Mutating a minibinder against the phage protein Gp77

The target was the Gp77 phage protein from Bifidobacterium magnum.

Target sequence: MSTRDIIAERDNGCCVRCGKYCIGQTASIHHRKRRSQANKRERDQPQNLVLLCGTGTTGCHGWAHANVADAQTMGYLLHSWEDPAARPVYTKDGWKQPLEDGTYKTIN

Starting binder sequence: QNKPIATLNVTLDKSFTFDKLAELAREITKSKLISKKTKGRVLNKLYREMVESEGDTINIKLEFESEKEADVVKRLIEKIISQ

Computed backbone of the complex, before any changes:
């Protein structure tokens, strides 16, 4: 099962931020921690990846790059010192921590 | 080369939500008085403890290589708790 398939299954084919159905649509597997800052192990782990609608300039993916401070607060963009395995993201359903097994833990 | 370890014992209750932790993270991140290494150590510890907590109260031990950094972090935590 490819990384793309794992993320699509975890996120039910929907944008994590807004809930838009993305199968057959323009969507991105977004790296929370940039590839240049992530080590080899964490770069493509499920904890570092979220499905977002749009491209780097459109949709929620574009929103993250256009609104860096808010995206960082909500966990869509991570600082170099942050660990994707220990940093929740603010989803359409509230705060969730992506887990290594390709699921989420809900944070109350 | 070994410096004294400063510690900060923090008790957080249910009123300290992840929204408040996100705000604290923003304050710690922008501080010029906290090293990048300390920012990562503190924030990753706080995130993990909050994620793994199942009780009404969380007790967190934060360890520092600098008393000055410990004091800065303590004051930021107190600021967020007081809101």

All structures and effects on binding described here were computed predictions, not measurements.

1. Binding to the target under K39->Y was predicted to be severely impaired. In the starting design, which served as the first parent, K39 sat in helix 2 and lay against target W81. With tyrosine there, the binder could not be placed reliably, so there were no new contacts to examine. A lysine can rest its flexible chain along a tryptophan ring, and a stiff, uncharged aromatic may have been unable to use the same space. The mutation was dropped.

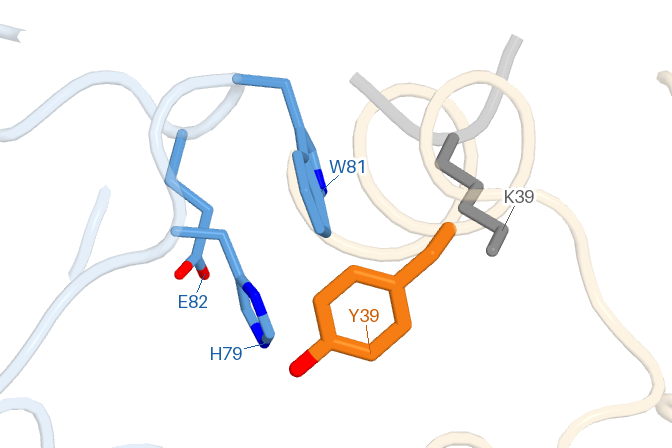
K39->Y near target H79, W81 and E82, with the old side chain in gray, the new one in orange and the target's residues in blue. The close-ups each come from a single predicted structure, whose polar contacts are dashed; the text counts only contacts that most of the models share.

2. G40->L seemed to diminish predicted affinity sharply. The parent's G40, in helix 2, only grazed target W81, and the leucine variant gave no trustworthy model of the complex. Glycine has no side chain, so even a faint contact can mean that the backbone lies close to the target. Leucine probably needed more room than was available, and the parent was kept.

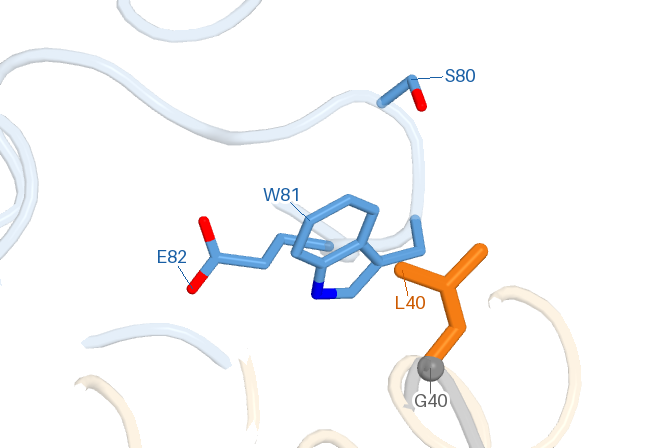
G40->L laid onto the parent's pose, with target S80, W81 and E82.

3. Following V51->I, the complex with the target was predicted to be far more stable. In helix 2, V51 had packed against target P88, Q97 and I107, while its backbone hydrogen-bonded to target K105. Isoleucine kept all of this and also reached target A86. Elsewhere, binder N44 lost its hydrogen bond to the backbone of target D83, and binder Y47 lost its contact with target A86. Isoleucine is branched like valine but a carbon larger, so it plausibly filled this largely nonpolar patch more fully. This variant became the parent.

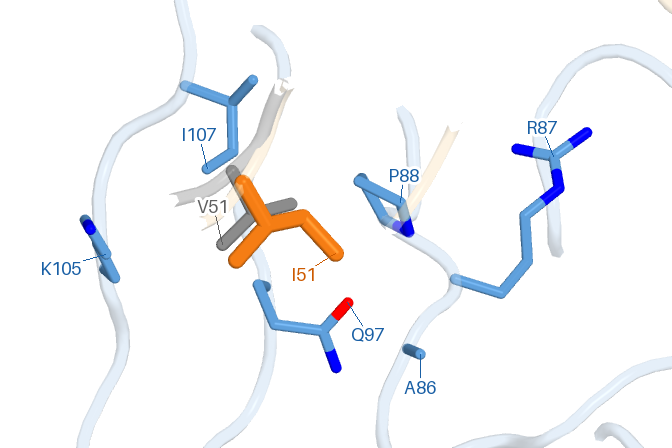
V51->I among target A86, R87, P88, Q97, K105 and I107.

4. Predicted binding under E52->A was essentially preserved. Glutamate at this helix 2 position only brushed target K105, as did alanine, and binder K36 picked up a hydrogen bond to target S80. Although a glutamate near a lysine suggests a salt bridge, the charge apparently contributed little here. The mutation was not carried forward.

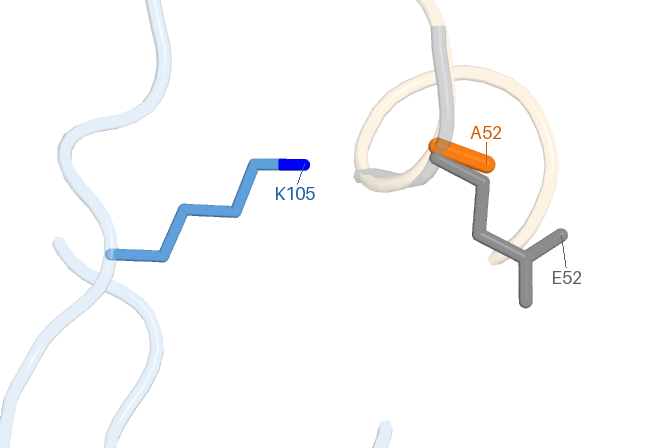
E52->A beside target K105.

5. Together, D19->L, T29->L and I51->F seemed to diminish modelled affinity greatly. In the parent's helix 1, D19 hydrogen-bonded to target W95 and T29 rested on target H79, while I51 in helix 2 occupied the patch around target P88. No dependable pose emerged for the variant. Leucine could not replace the aspartate's hydrogen bond, and phenylalanine may have overfilled the patch, but the effects could not be separated. All three mutations were discarded.

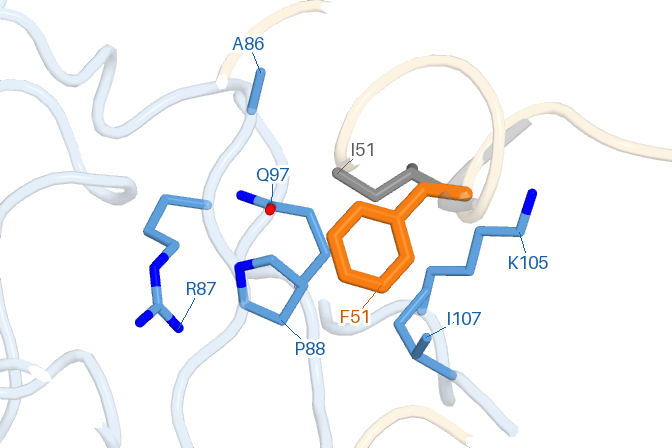
I51->F laid onto the parent's pose, with target A86, R87, P88, Q97, K105 and I107.

6. Following R26->V, the modelled complex was about equally stable. In the starting design, this helix 1 arginine had formed a salt bridge with target D70 and a hydrogen bond to target T73, but in the parent it made only glancing contact with either. Valine packed against target T73. Trading a loosely engaged charge for a small nonpolar contact appeared to be an even exchange, and the parent kept R26.

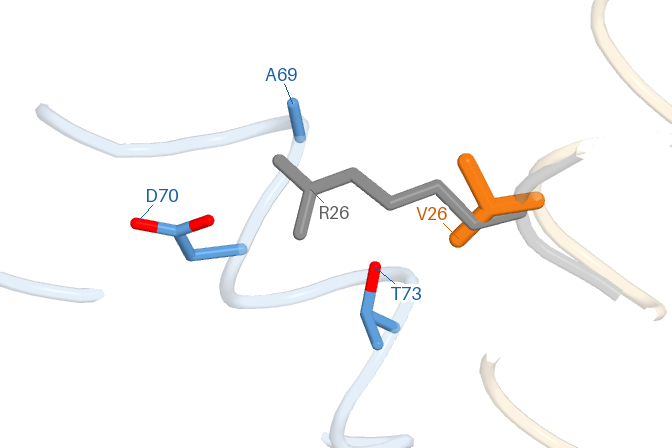
R26->V with target A69, D70 and T73.

7. Binding under T29->S, I34->L and L43->I was predicted to be improved. In helix 1, T29 had touched target H79; serine kept that contact, packed against target W81 and hydrogen-bonded to it. Binder position 34, in a loop, had no lasting target contact before or after. In helix 2, L43 had skimmed target W81, and I43 skimmed both it and target E82. Binder N44 regained its bond to the backbone of target D83, and binder Y47 exchanged its packing and hydrogen bond with target E82 for packing on target A86 and P88. A backbone hydrogen bond between binder F18 and target N108 was lost. The smaller serine may have let its hydroxyl approach the tryptophan, although no mutation was tested alone. All three entered the new parent.

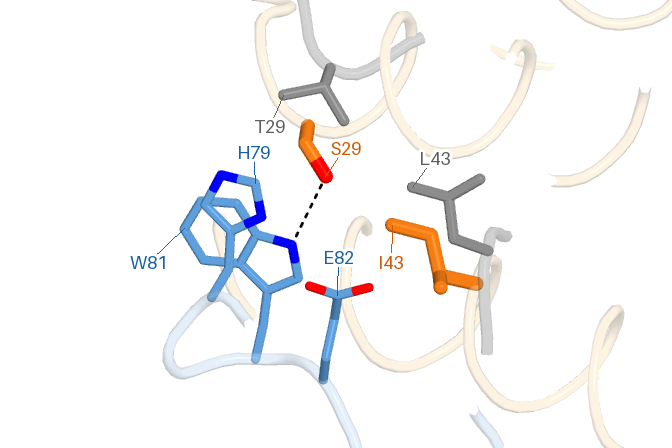
T29->S and L43->I with target H79, W81 and E82.

8. Y47->F seemed to leave predicted affinity intact. Y47, in helix 2, lay against target A86, R87 and P88 and hydrogen-bonded to that arginine. Phenylalanine, which lacks the hydroxyl, lost the bond and the alanine contact but stayed on target R87 and P88. Binder A22 and N44 gained packing on target T73 and E82, respectively. Either the ring supplied most of what tyrosine offered or the new contacts compensated. The parent was unchanged.

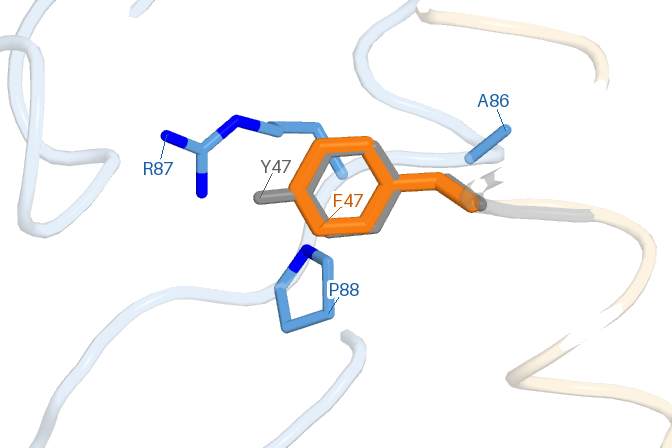
Y47->F with target A86, R87 and P88.

9. Following A22->S, S29->E and R48->A, the complex was computed to be much less stable. In the parent's helix 1, A22 rested on target W95 and S29 engaged target H79 and W81. In helix 2, R48 formed a salt bridge with target D83 and touched target A86. The variant had no convincing bound arrangement. A hydroxyl at a nonpolar contact, a larger charged residue in place of serine, or the missing salt bridge could each have contributed. None of the mutations was kept.

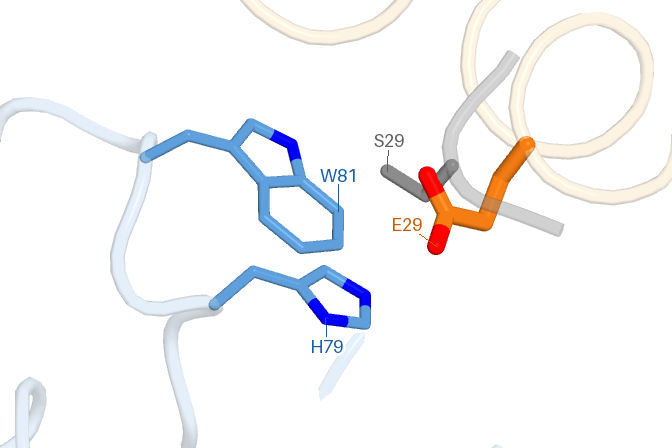
S29->E with target H79 and W81.

10. Predicted binding under A22->N, N44->K and I51->A was heavily impaired. The parent's A22 met target W95, its N44 in helix 2 hydrogen-bonded to the backbone of target W81 and D83, and its I51 packed against target A86, P88 and Q97. The variant's placement was too uncertain to give contacts. Asparagine might have crowded the tryptophan, lysine lacked the short amide suited to those backbone bonds, and alanine probably left the patch underfilled. Any of these could have been responsible, and the parent stood.

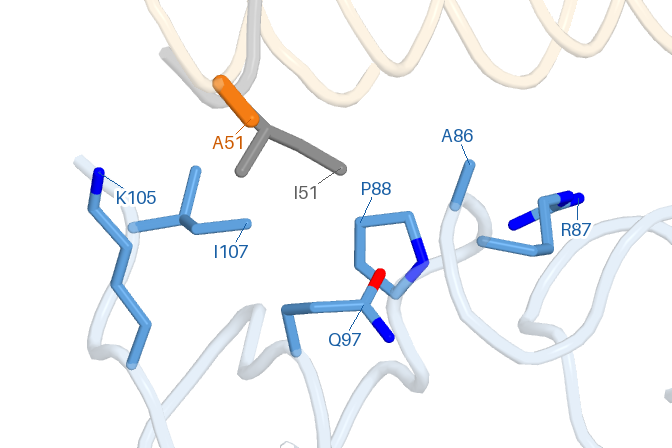
I51->A laid onto the parent's pose, with target A86, R87, P88, Q97, K105 and I107.

11. K30->E seemed to leave computed affinity about where it was. Neither residue at this helix 1 position made steady contact with the target, which probably explained why a charge reversal was tolerated. Binder I43 gained packing on target W81, while binder S29 lost its hydrogen bond to that residue, suggesting that the bond was replaceable. The mutation was not adopted.

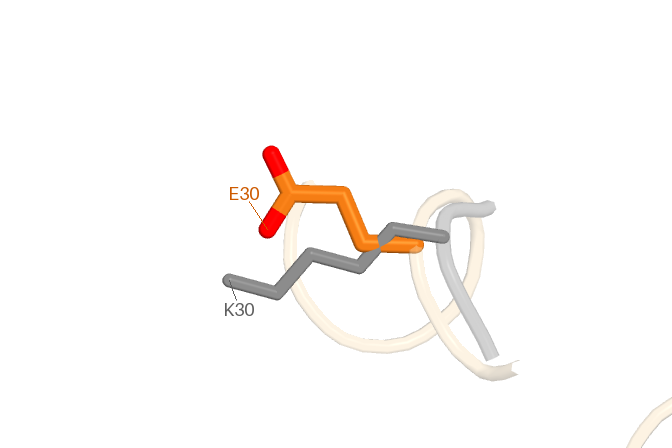
K30->E, with no target residue close enough to be drawn.

12. Following A22->R, the predicted complex was far less stable. Alanine's methyl group had sat against target W95, and with arginine no reliable pose was found. Unlike the earlier changes at this helix 1 position, this one came alone, so the loss could be assigned to it. The helix likely passed too close to the tryptophan to admit a long, charged side chain. The parent retained A22.

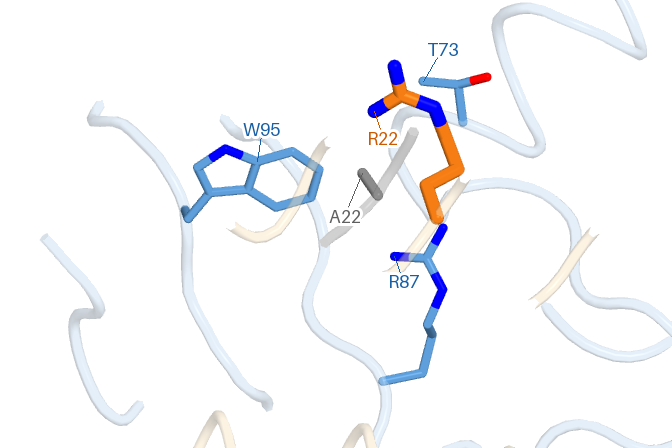
A22->R with target T73, R87 and W95.

13. Binding under F18->L, I43->V and I51->L was predicted to be roughly preserved. In helix 1, L18 contacted target P88, W95 and I107, just as phenylalanine had. Binder V43 settled against target W81, which isoleucine had only brushed. Binder L51 kept target A86 and Q97 and the backbone bond to target K105, but exchanged target P88 for I107. Elsewhere, binder R26 gained contact with target A69, and binder S29 lost its hydrogen bond to target W81. These conservative swaps apparently maintained enough nonpolar packing, but they brought no clear gain and were not kept.

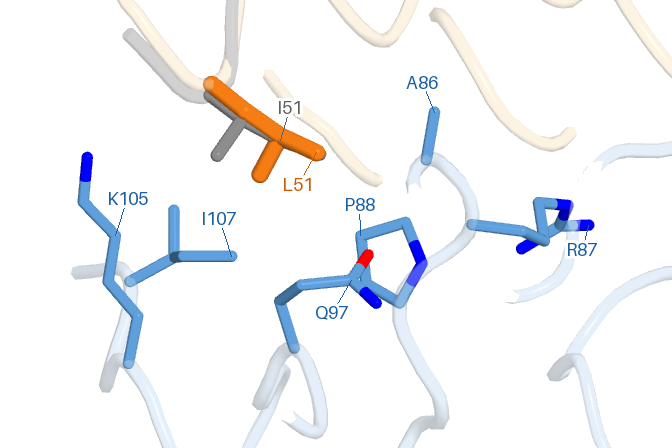
I51->L among target A86, R87, P88, Q97, K105 and I107.

14. D19->M, G40->Y and I51->F together seemed to cut predicted affinity steeply. In the parent, D19 bonded to target W95, G40 lay just within reach of target W81, and I51 covered the patch around target P88. The variant could not be positioned with confidence. Bulk at binder position 40 had been harmful on its own in variant 2, making tyrosine a likely cause. However, losing D19 and introducing F51 also echoed variant 5, so neither could be cleared. The parent stayed.

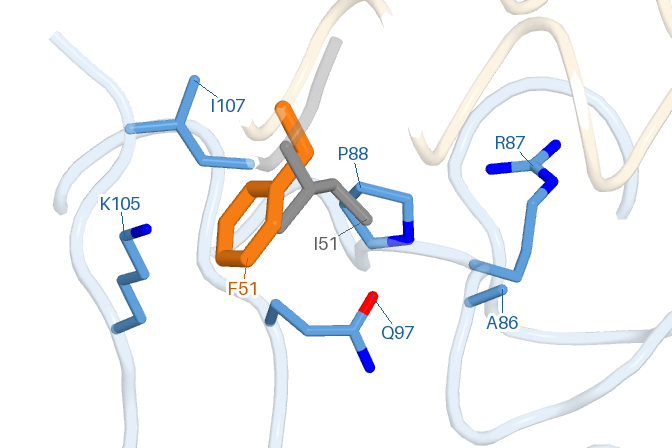
I51->F among target A86, R87, P88, Q97, K105 and I107.

15. Following D19->L, Y47->I and R48->E, the complex was expected to be much less stable. The mutations removed the side chains that had hydrogen-bonded to target W95, covered target A86 through P88, and paired with target D83, respectively. No credible pose remained to show what replaced those contacts. Glutamate might have repelled the target's aspartate, and isoleucine might have been too short to stand in for a ring, but neither idea was tested separately. The variant was set aside.

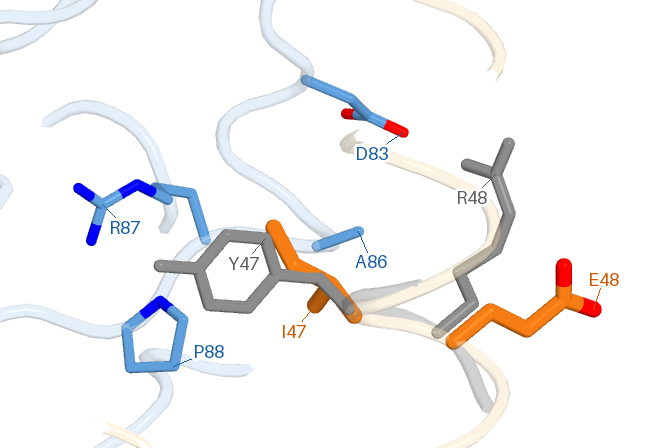
Y47->I and R48->E laid onto the parent's pose, with target D83, A86, R87 and P88.

16. Modelled binding under R26->Q, N44->R and Y47->M was strongly impaired. In this parent, R26 formed a salt bridge with target D70, N44 held the target backbone at W81 and D83, and Y47 lay along target A86 through P88. The variant's binding mode was unresolved. Since an earlier parent had tolerated valine at position 26, suspicion fell more on the loss of the short amide or the aromatic ring, though this remained an inference. The mutations were dropped.

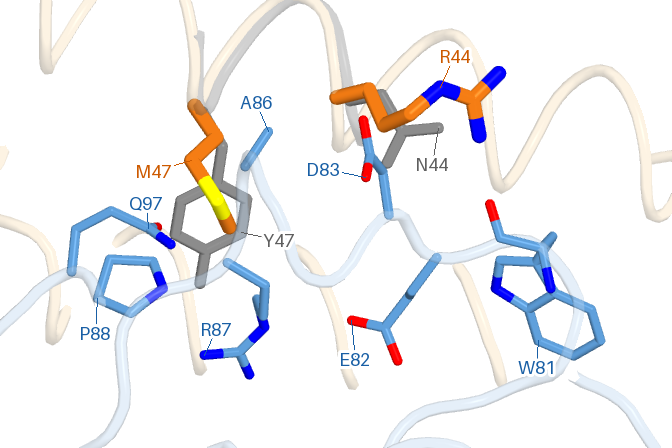
Y47->M and N44->R laid onto the parent's pose, with target W81, E82, D83, A86, R87, P88 and Q97.

The best design overall was variant 7, which carried T29->S, I34->L, L43->I and V51->I. Its interface was modelled with confidence, and it was predicted to bind far better than the starting design.

Final binder sequence: QNKPIATLNVTLDKSFTFDKLAELAREISKSKLLSKKTKGRVINKLYREMIESEGDTINIKLEFESEKEADVVKRLIEKIISQ

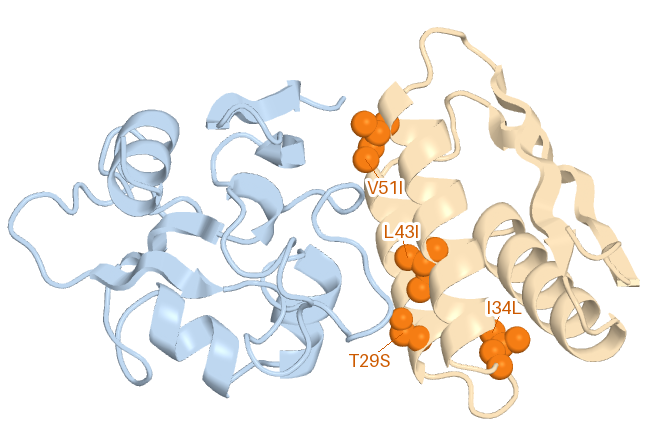
The whole final complex, with the target in pale blue, the binder in pale orange and the side chains that differ from the start as orange spheres.

The predictions favored a binder that covered the target's surface around A86, P88, W95 and I107 with nonpolar side chains of fitting size. Isoleucine at binder position 51 gave the only gain traceable to a single mutation. Position 47 accepted either tyrosine or phenylalanine, and leucine was tolerated at positions 18 and 51 in a combined variant. Next to the target's tryptophans, small binder residues were favored: A22 against target W95, G40 beside target W81 and, less certainly, S29 against target H79 and W81.

Around this packing, the favored design kept binder K36 and K39 against target W81, along with several polar links: binder D19 to target W95, binder N44 to the target backbone, and binder R48 to target D83. The case for those links was indirect, since they were only mutated in combination. Binder positions 26, 30 and 52 tolerated the changes tried. The predictions argued most clearly against bulky residues at binder positions 22 and 40 and tyrosine at 39, and more tentatively against phenylalanine or alanine at 51, long basic residues at 44, and losing the ring at 47 or the positive charge at 48.